User: The target is a periplasmic divalent cation tolerance protein from Stakelama, possibly just one domain of it, and the binder is a nanobody.

Target: MSDTMMLVHTTFPDAATAKAVARELVEARFAACANVMAPCQSIYHWQDGIAEDPEVPVLFKTAIPLTDRLCARLTALHPYDVPVIEHWIAHAAPPAIAWVHASTGA

Starting nanobody: QVQLQESGGGLVQPGGSLRLSCIASGRTSSIYRMGWFRQVPGKERTFVSGIRWRDGTTYYVNSVKGRFTISRDRAKNTVYLQMNSLKPEDTAVYYCAAGIRNRKKLYWGQGTQVTVSS

In silico complex, binder last:
Amino acid sequence: MSDTMMLVHTTFPDAATAKAVARELVEARFAACANVMAPCQSIYHWQDGIAEDPEVPVLFKTAIPLTDRLCARLTALHPYDVPVIEHWIAHAAPPAIAWVHASTGA
Amino acid sequence: QVQLQESGGGLVQPGGSLRLSCIASGRTSSIYRMGWFRQVPGKERTFVSGIRWRDGTTYYVNSVKGRFTISRDRAKNTVYLQMNSLKPEDTAVYYCAAGIRNRKKLYWGQGTQVTVSS
């Protein structure tokens, strides 16, 4: 078994939205786990100025083969028109990798 | 700025139907998506259904799929939630929500109570 998994990250407008989407994706086995994190402040360009809004980051842990399906479903459920959904490969100990595969059926 | 006003909540017996409405006003031309969330007292607000404003693509949480139907009338800036085969677990305050293009927040209505009395 490979020693890699995929981390997928995005931010939501509030904790209720973050938890709702995270729960849906874990229940459907698109991800083994979703860490709904503490709120952050997002500072970004909006209508020729700078907007500042609280957001809730979520980190998903999934099997490499599920990356595209998870990102597609996450985009569909995400309330923003242009959500930033980034992903990267991570290494972990064999028991963690096995758990991710068992939890997702990958 | 977008303002949202819900209506159509009420008391209904199990198996009954209700239709919720939400009218958007203000800067509505940049609405990307509208939808419905619900909240039971003491619990977090949860997603129910959404609709992409331009093309009408719909999204549902699994627990309401087949029973609830979201639709919109772009001319009236209104989104609807048709709720059929209602169950006691559907009892909640229902909130309308709107997303605006390129904005990292949602706009919310005041909520409308739906009570399914067994």

How does this design sit?

Reply: The structures and outcomes here all come from computational prediction and assessment of the interface, not from measurement. Numbering is sequential along each chain, rather than by an antibody scheme.

CDR3 supplies most of the contact. Its residues I100 to L106 reach the target's strand residues Y44, W46, D53 and E55 and loop residues P13, P79, Y80 and D81. In CDR1, Y32 rests against target Y80 and D81, while R33 hydrogen-bonds to the backbone of target A76 and H78. CDR2's Y59 touches target A76, and framework E44 forms a salt bridge with target K19.

User: What does the swap R33S in CDR1 do?

Reply: It underperforms in silico. Arginine reaches the target backbone at A76 and H78, whereas the serine variant cannot be placed reliably. Serine may offer too little to replace those bonds, so the starting design remains the current lead.

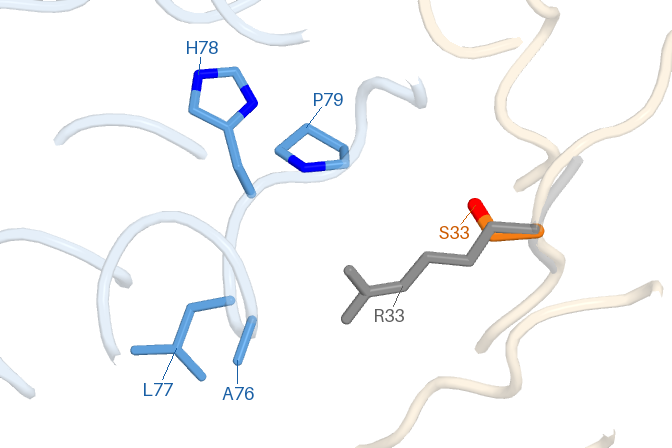
R33S laid onto the earlier pose near target A76, H78 and P79, with the old side chain gray, the new one orange and target residues blue. Dashes in these pictures mark polar contacts in a single prediction; only those that persist from model to model count as bonds in the text.

User: And L106K, in CDR3?

Reply: Predicted affinity is lower, so leucine stays. It lies against target P13 and P79, and with lysine no dependable pose emerges. A charged tip plausibly suits these nonpolar proline rings poorly.

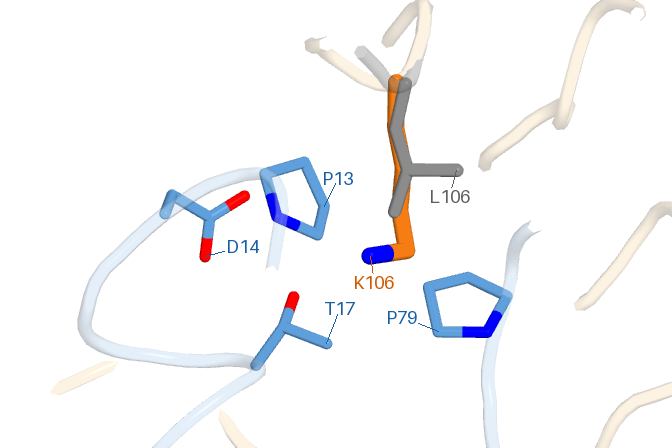
L106K overlaid on the earlier pose, beside target P13, D14, T17 and P79.

User: How about S30D/R52K, in CDR1 and CDR2?

Reply: The pair comes out ahead in the prediction and becomes the current lead. Neither position touches the target consistently, before or after, so the contacts do not explain the gain.

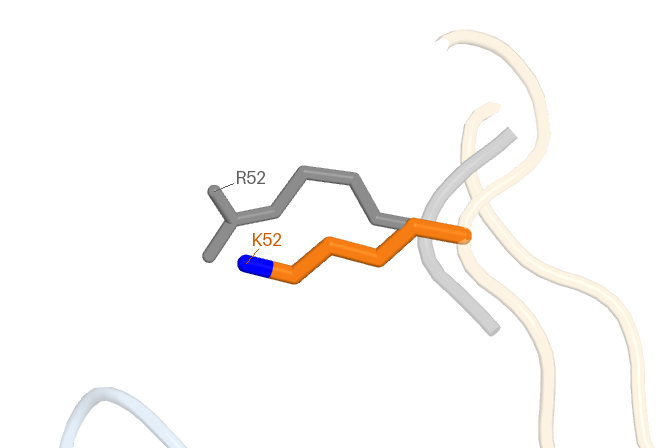
R52K, with no target residue close enough to draw.

User: What happens with Y32S/L106F?

Reply: Predicted affinity drops sharply, and the pair is discarded. In the current lead, Y32 spans target P79, Y80 and D81, and L106 meets target P13. The variant has no trustworthy pose. Losing the broad tyrosine ring is a plausible cause, but this step cannot separate the swaps.

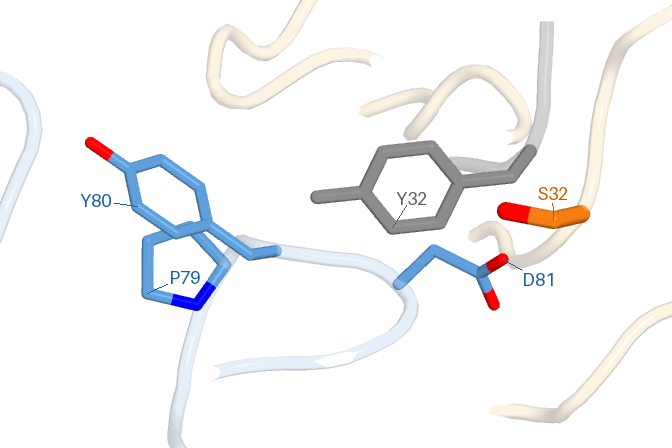
Y32S beside target P79, Y80 and D81.

User: And G99I/L106Y, both in CDR3?

Reply: Predicted affinity increases, making this the current lead. Glycine has no lasting contact, but I99 settles against target P79 and Y80. Y106 keeps leucine's contact with target P13, adds D14 and hydrogen-bonds to T17.

Added nonpolar contact and a polar anchor seem to outweigh the loss of binder R33's bond to target H78 and binder E44's packing against target K19. Neither swap can take sole credit.

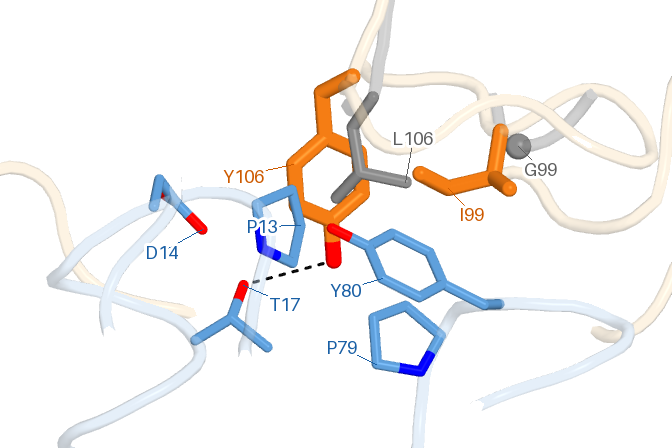
G99I and L106Y among target P13, D14, T17, P79 and Y80.

User: What does R33T do in this background?

Reply: It outperforms the current lead by a wide margin in silico and replaces it. Arginine by now only leans on target P79, while threonine both touches that residue and hydrogen-bonds to its backbone. Elsewhere, framework F47 gains contact with target A16 and A20, and binder K52 bonds to the backbone of target H78.

A compact side chain may let the nanobody seat more snugly. Smallness alone seems insufficient, given serine's result, so threonine's methyl group may matter, although the backgrounds differ.

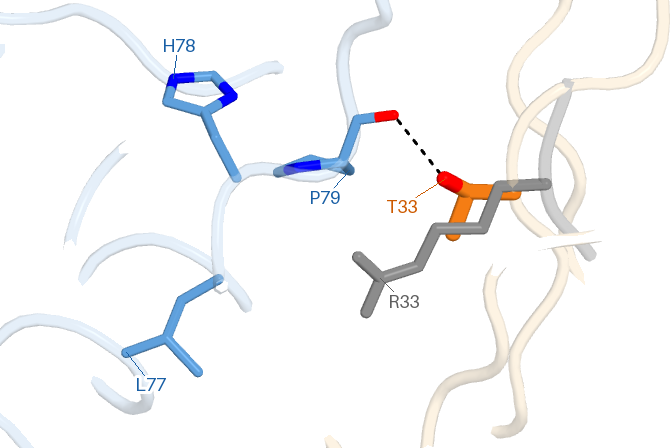
R33T next to target L77, H78 and P79.

User: What about D55G in CDR2?

Reply: It is predicted to be tolerated, with no clear gain, and is not kept. Neither aspartate nor glycine engages the target consistently, which fits a position outside the interface.

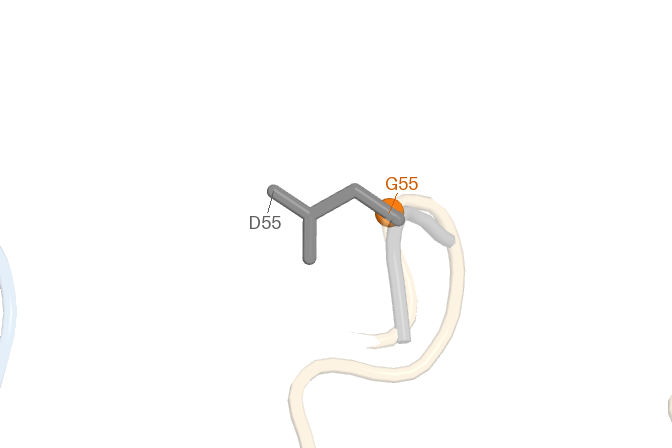
D55G, with no target residue within drawing range.

User: How does I99L/I100N fare in CDR3?

Reply: It comes out behind in the prediction, so both isoleucines stay. L99 still meets target P79 and Y80 but misses P13, which I99 reaches in the current lead. Polar N100 gives up isoleucine's contact with target W46. Binder Y32 also loses target P79, and binder R103 loses its bond to target Y44. The loop probably depends on side-chain shape as well as nonpolar character.

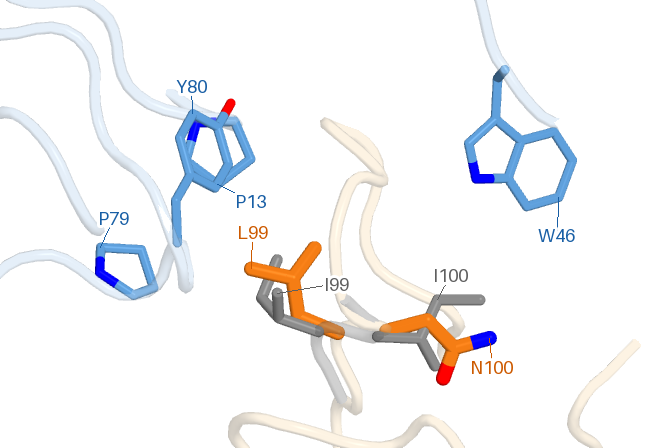
I99L and I100N with target P13, W46, P79 and Y80.

User: And R101G/N102Y, further along that loop?

Reply: This step is predicted to be highly damaging and is not adopted. R101 forms a salt bridge with target D81, while N102 touches target W46 and bonds to D81 through its own backbone. The variant's placement is uncertain. Glycine removes the charge pairing and tyrosine may crowd the site, so either could be responsible.

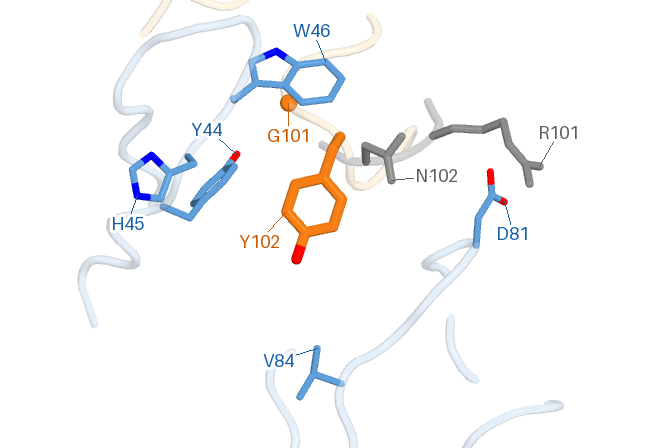
R101G and N102Y near target Y44, H45, W46, D81 and V84.

User: What does N102G do alone?

Reply: Predicted affinity is about the same, and the current lead stands. Glycine loses the contact with target W46 but preserves the backbone bond to target D81. That suggests the main chain does the important work here.

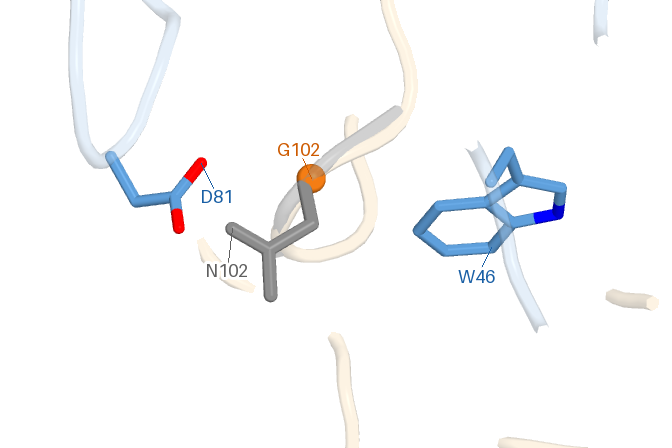
N102G beside target W46 and D81.

User: How about I100L/K105I in CDR3?

Reply: Predicted affinity decreases, and neither swap is carried forward. Leucine, though the same size as isoleucine, fails to hold the contact with target W46. I105 still touches target D53, but without lysine's positive charge beside that acid. Either change could account for the decline.

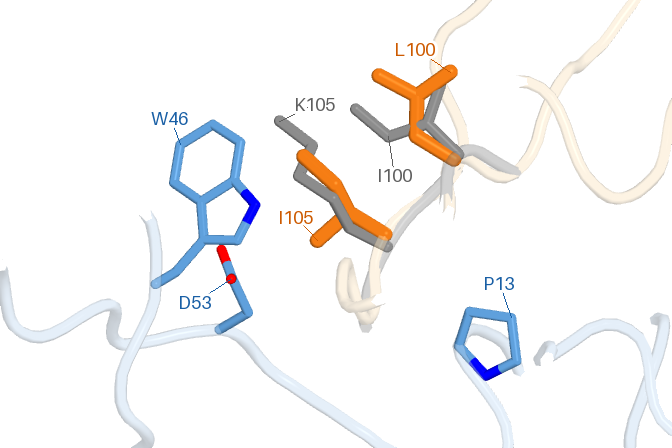
I100L and K105I with target P13, W46 and D53.

User: What is the result of Y32F/T33I in CDR1?

Reply: It underperforms badly in silico, leaving the current lead in place. Y32 covers target P79, Y80 and D81, and T33 bonds to the P79 backbone, but the variant finds no convincing pose. Each swap removes a hydroxyl. Threonine's makes the likelier loss, given its hydrogen bond, though this step does not isolate it.

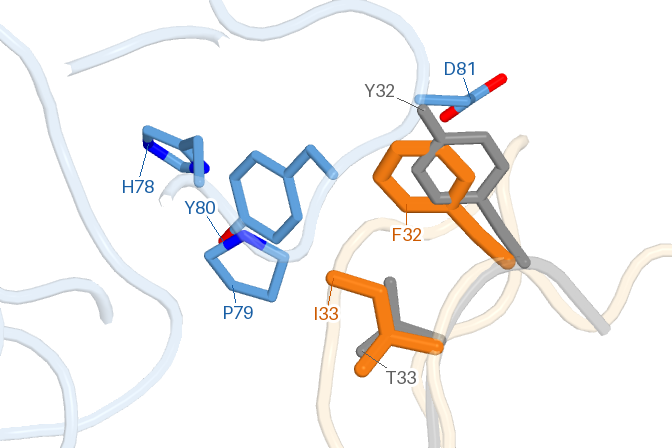
Y32F and T33I superimposed on the earlier pose, by target H78, P79, Y80 and D81.

User: And I99G/K104V in CDR3?

Reply: Predicted affinity is far lower, so both are dropped. I99 contacts target P13, P79 and Y80. K104 lies along target Y44, E55 and Y80, and its backbone bonds to both tyrosines. The variant cannot be positioned with confidence. Earlier leads manage with G99, which casts suspicion on the short, branched valine, but removing I99 probably costs something too.

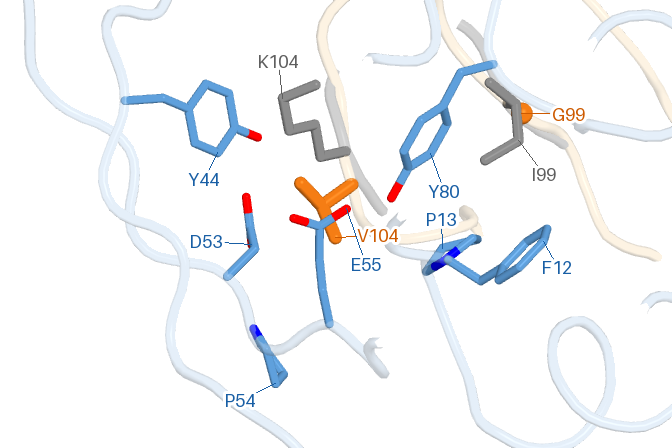
I99G and K104V laid onto the earlier pose, near target P13, Y44, E55 and Y80.

User: What about Y32S/T33D?

Reply: The pair falls far behind in the prediction and is set aside. The lead's CDR1 contacts with target P79, Y80 and D81 give way to an unreliable pose. Serine lacks the ring, and a charged aspartate normally cannot donate a hydrogen bond to a backbone carbonyl, so both may contribute.

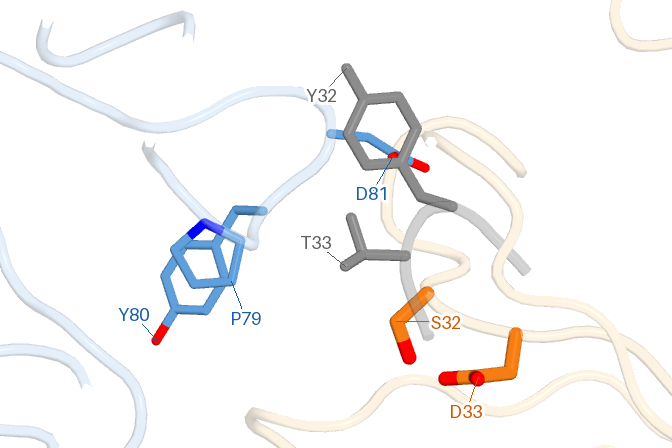
Y32S and T33D beside target P79, Y80 and D81.

User: How does Y59I in CDR2 compare?

Reply: It underperforms in silico, so tyrosine is retained. In the current lead, Y59 touches target E24 and L77, both in helices, whereas isoleucine reaches only L77. The position seems to benefit from a side chain that also extends to the glutamate.

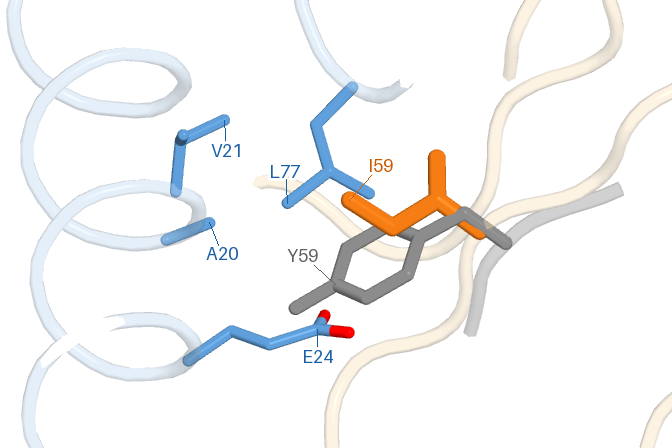
Y59I with target A20, V21, E24 and L77.

User: And T33L/Y106K, across CDR1 and CDR3?

Reply: Predicted affinity decreases steeply, and the current lead holds. T33 bonds to target P79, and Y106 touches target P13 and D14 while bonding to T17. With both replaced, no credible pose appears. Leucine's side chain cannot hydrogen-bond, and lysine at 106 already fares poorly alone, so each is suspect.

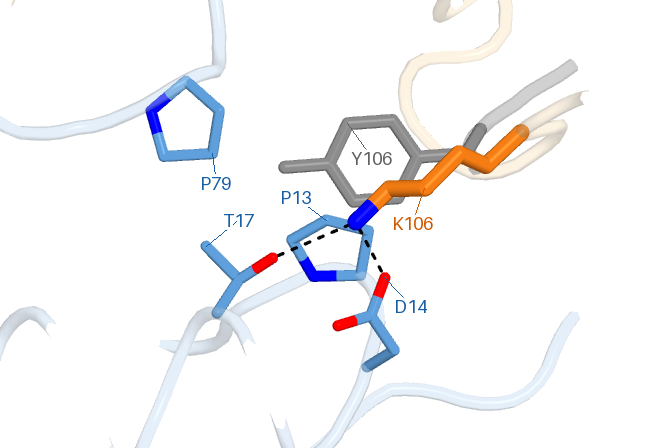
Y106K beside target P13, D14, T17 and P79.

User: What does Y59H/R101H do, across CDR2 and CDR3?

Reply: It is predicted to be tolerated, finishing roughly level, and is not carried forward. H59 keeps tyrosine's contact with target L77 and hydrogen-bonds to target E24. H101 still touches target D81, with a hydrogen bond in place of arginine's salt bridge. Meanwhile, binder Y106 gains target P79 and binder F47 loses target A16. Histidine appears to be an adequate partner for both acids.

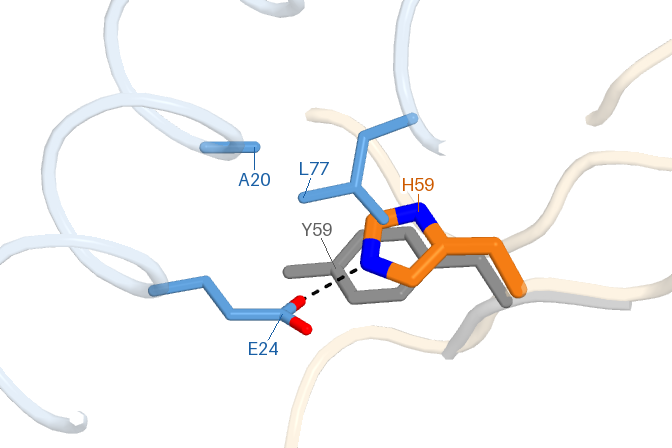
Y59H near target A20, E24 and L77.

User: Which design is best overall?

Reply: The one carrying S30D/R33T/R52K/G99I/L106Y. Its predicted affinity is far higher than the starting design's, and its interface is modelled with confidence.

Final nanobody: QVQLQESGGGLVQPGGSLRLSCIASGRTSDIYTMGWFRQVPGKERTFVSGIKWRDGTTYYVNSVKGRFTISRDRAKNTVYLQMNSLKPEDTAVYYCAAIIRNRKKYYWGQGTQVTVSS

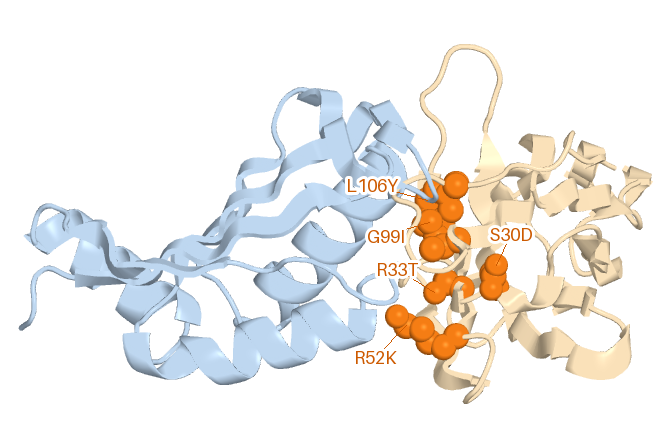
The whole final complex, with the target pale blue, the binder pale orange and side chains that differ from the start as orange spheres.

User: So what does this target want from a binder?

Reply: The predictions favor a close fit around the target's H78 to D81 loop. The binder supplies a ring at 32, a compact hydrogen-bonding threonine at 33 and a branched nonpolar isoleucine at 99, while K52 reaches the target backbone at A76 and H78. R33T is the clearest gain from a single swap.

Along CDR3, the predictions favor isoleucine at 100 against target W46, a hydrogen-bond donor at 101 for target D81, and backbone bonds from 102 and 104. Positively charged residues at 103 to 105 face target D53 and E55, and tyrosine at 106 links target P13, D14 and T17. Against the target's helices, tyrosine or histidine at 59 spans E24 and L77, supported by framework F37, E44, F47 and N62.

Binder position 55 and the side chain at 102 tolerate glycine. The predictions argue against serine at 33, lysine at 106 and isoleucine at 59. Less certainly, since these swaps come in pairs, they also discourage shrinking Y32 or K104, replacing I100, or making position 33 acidic or purely nonpolar.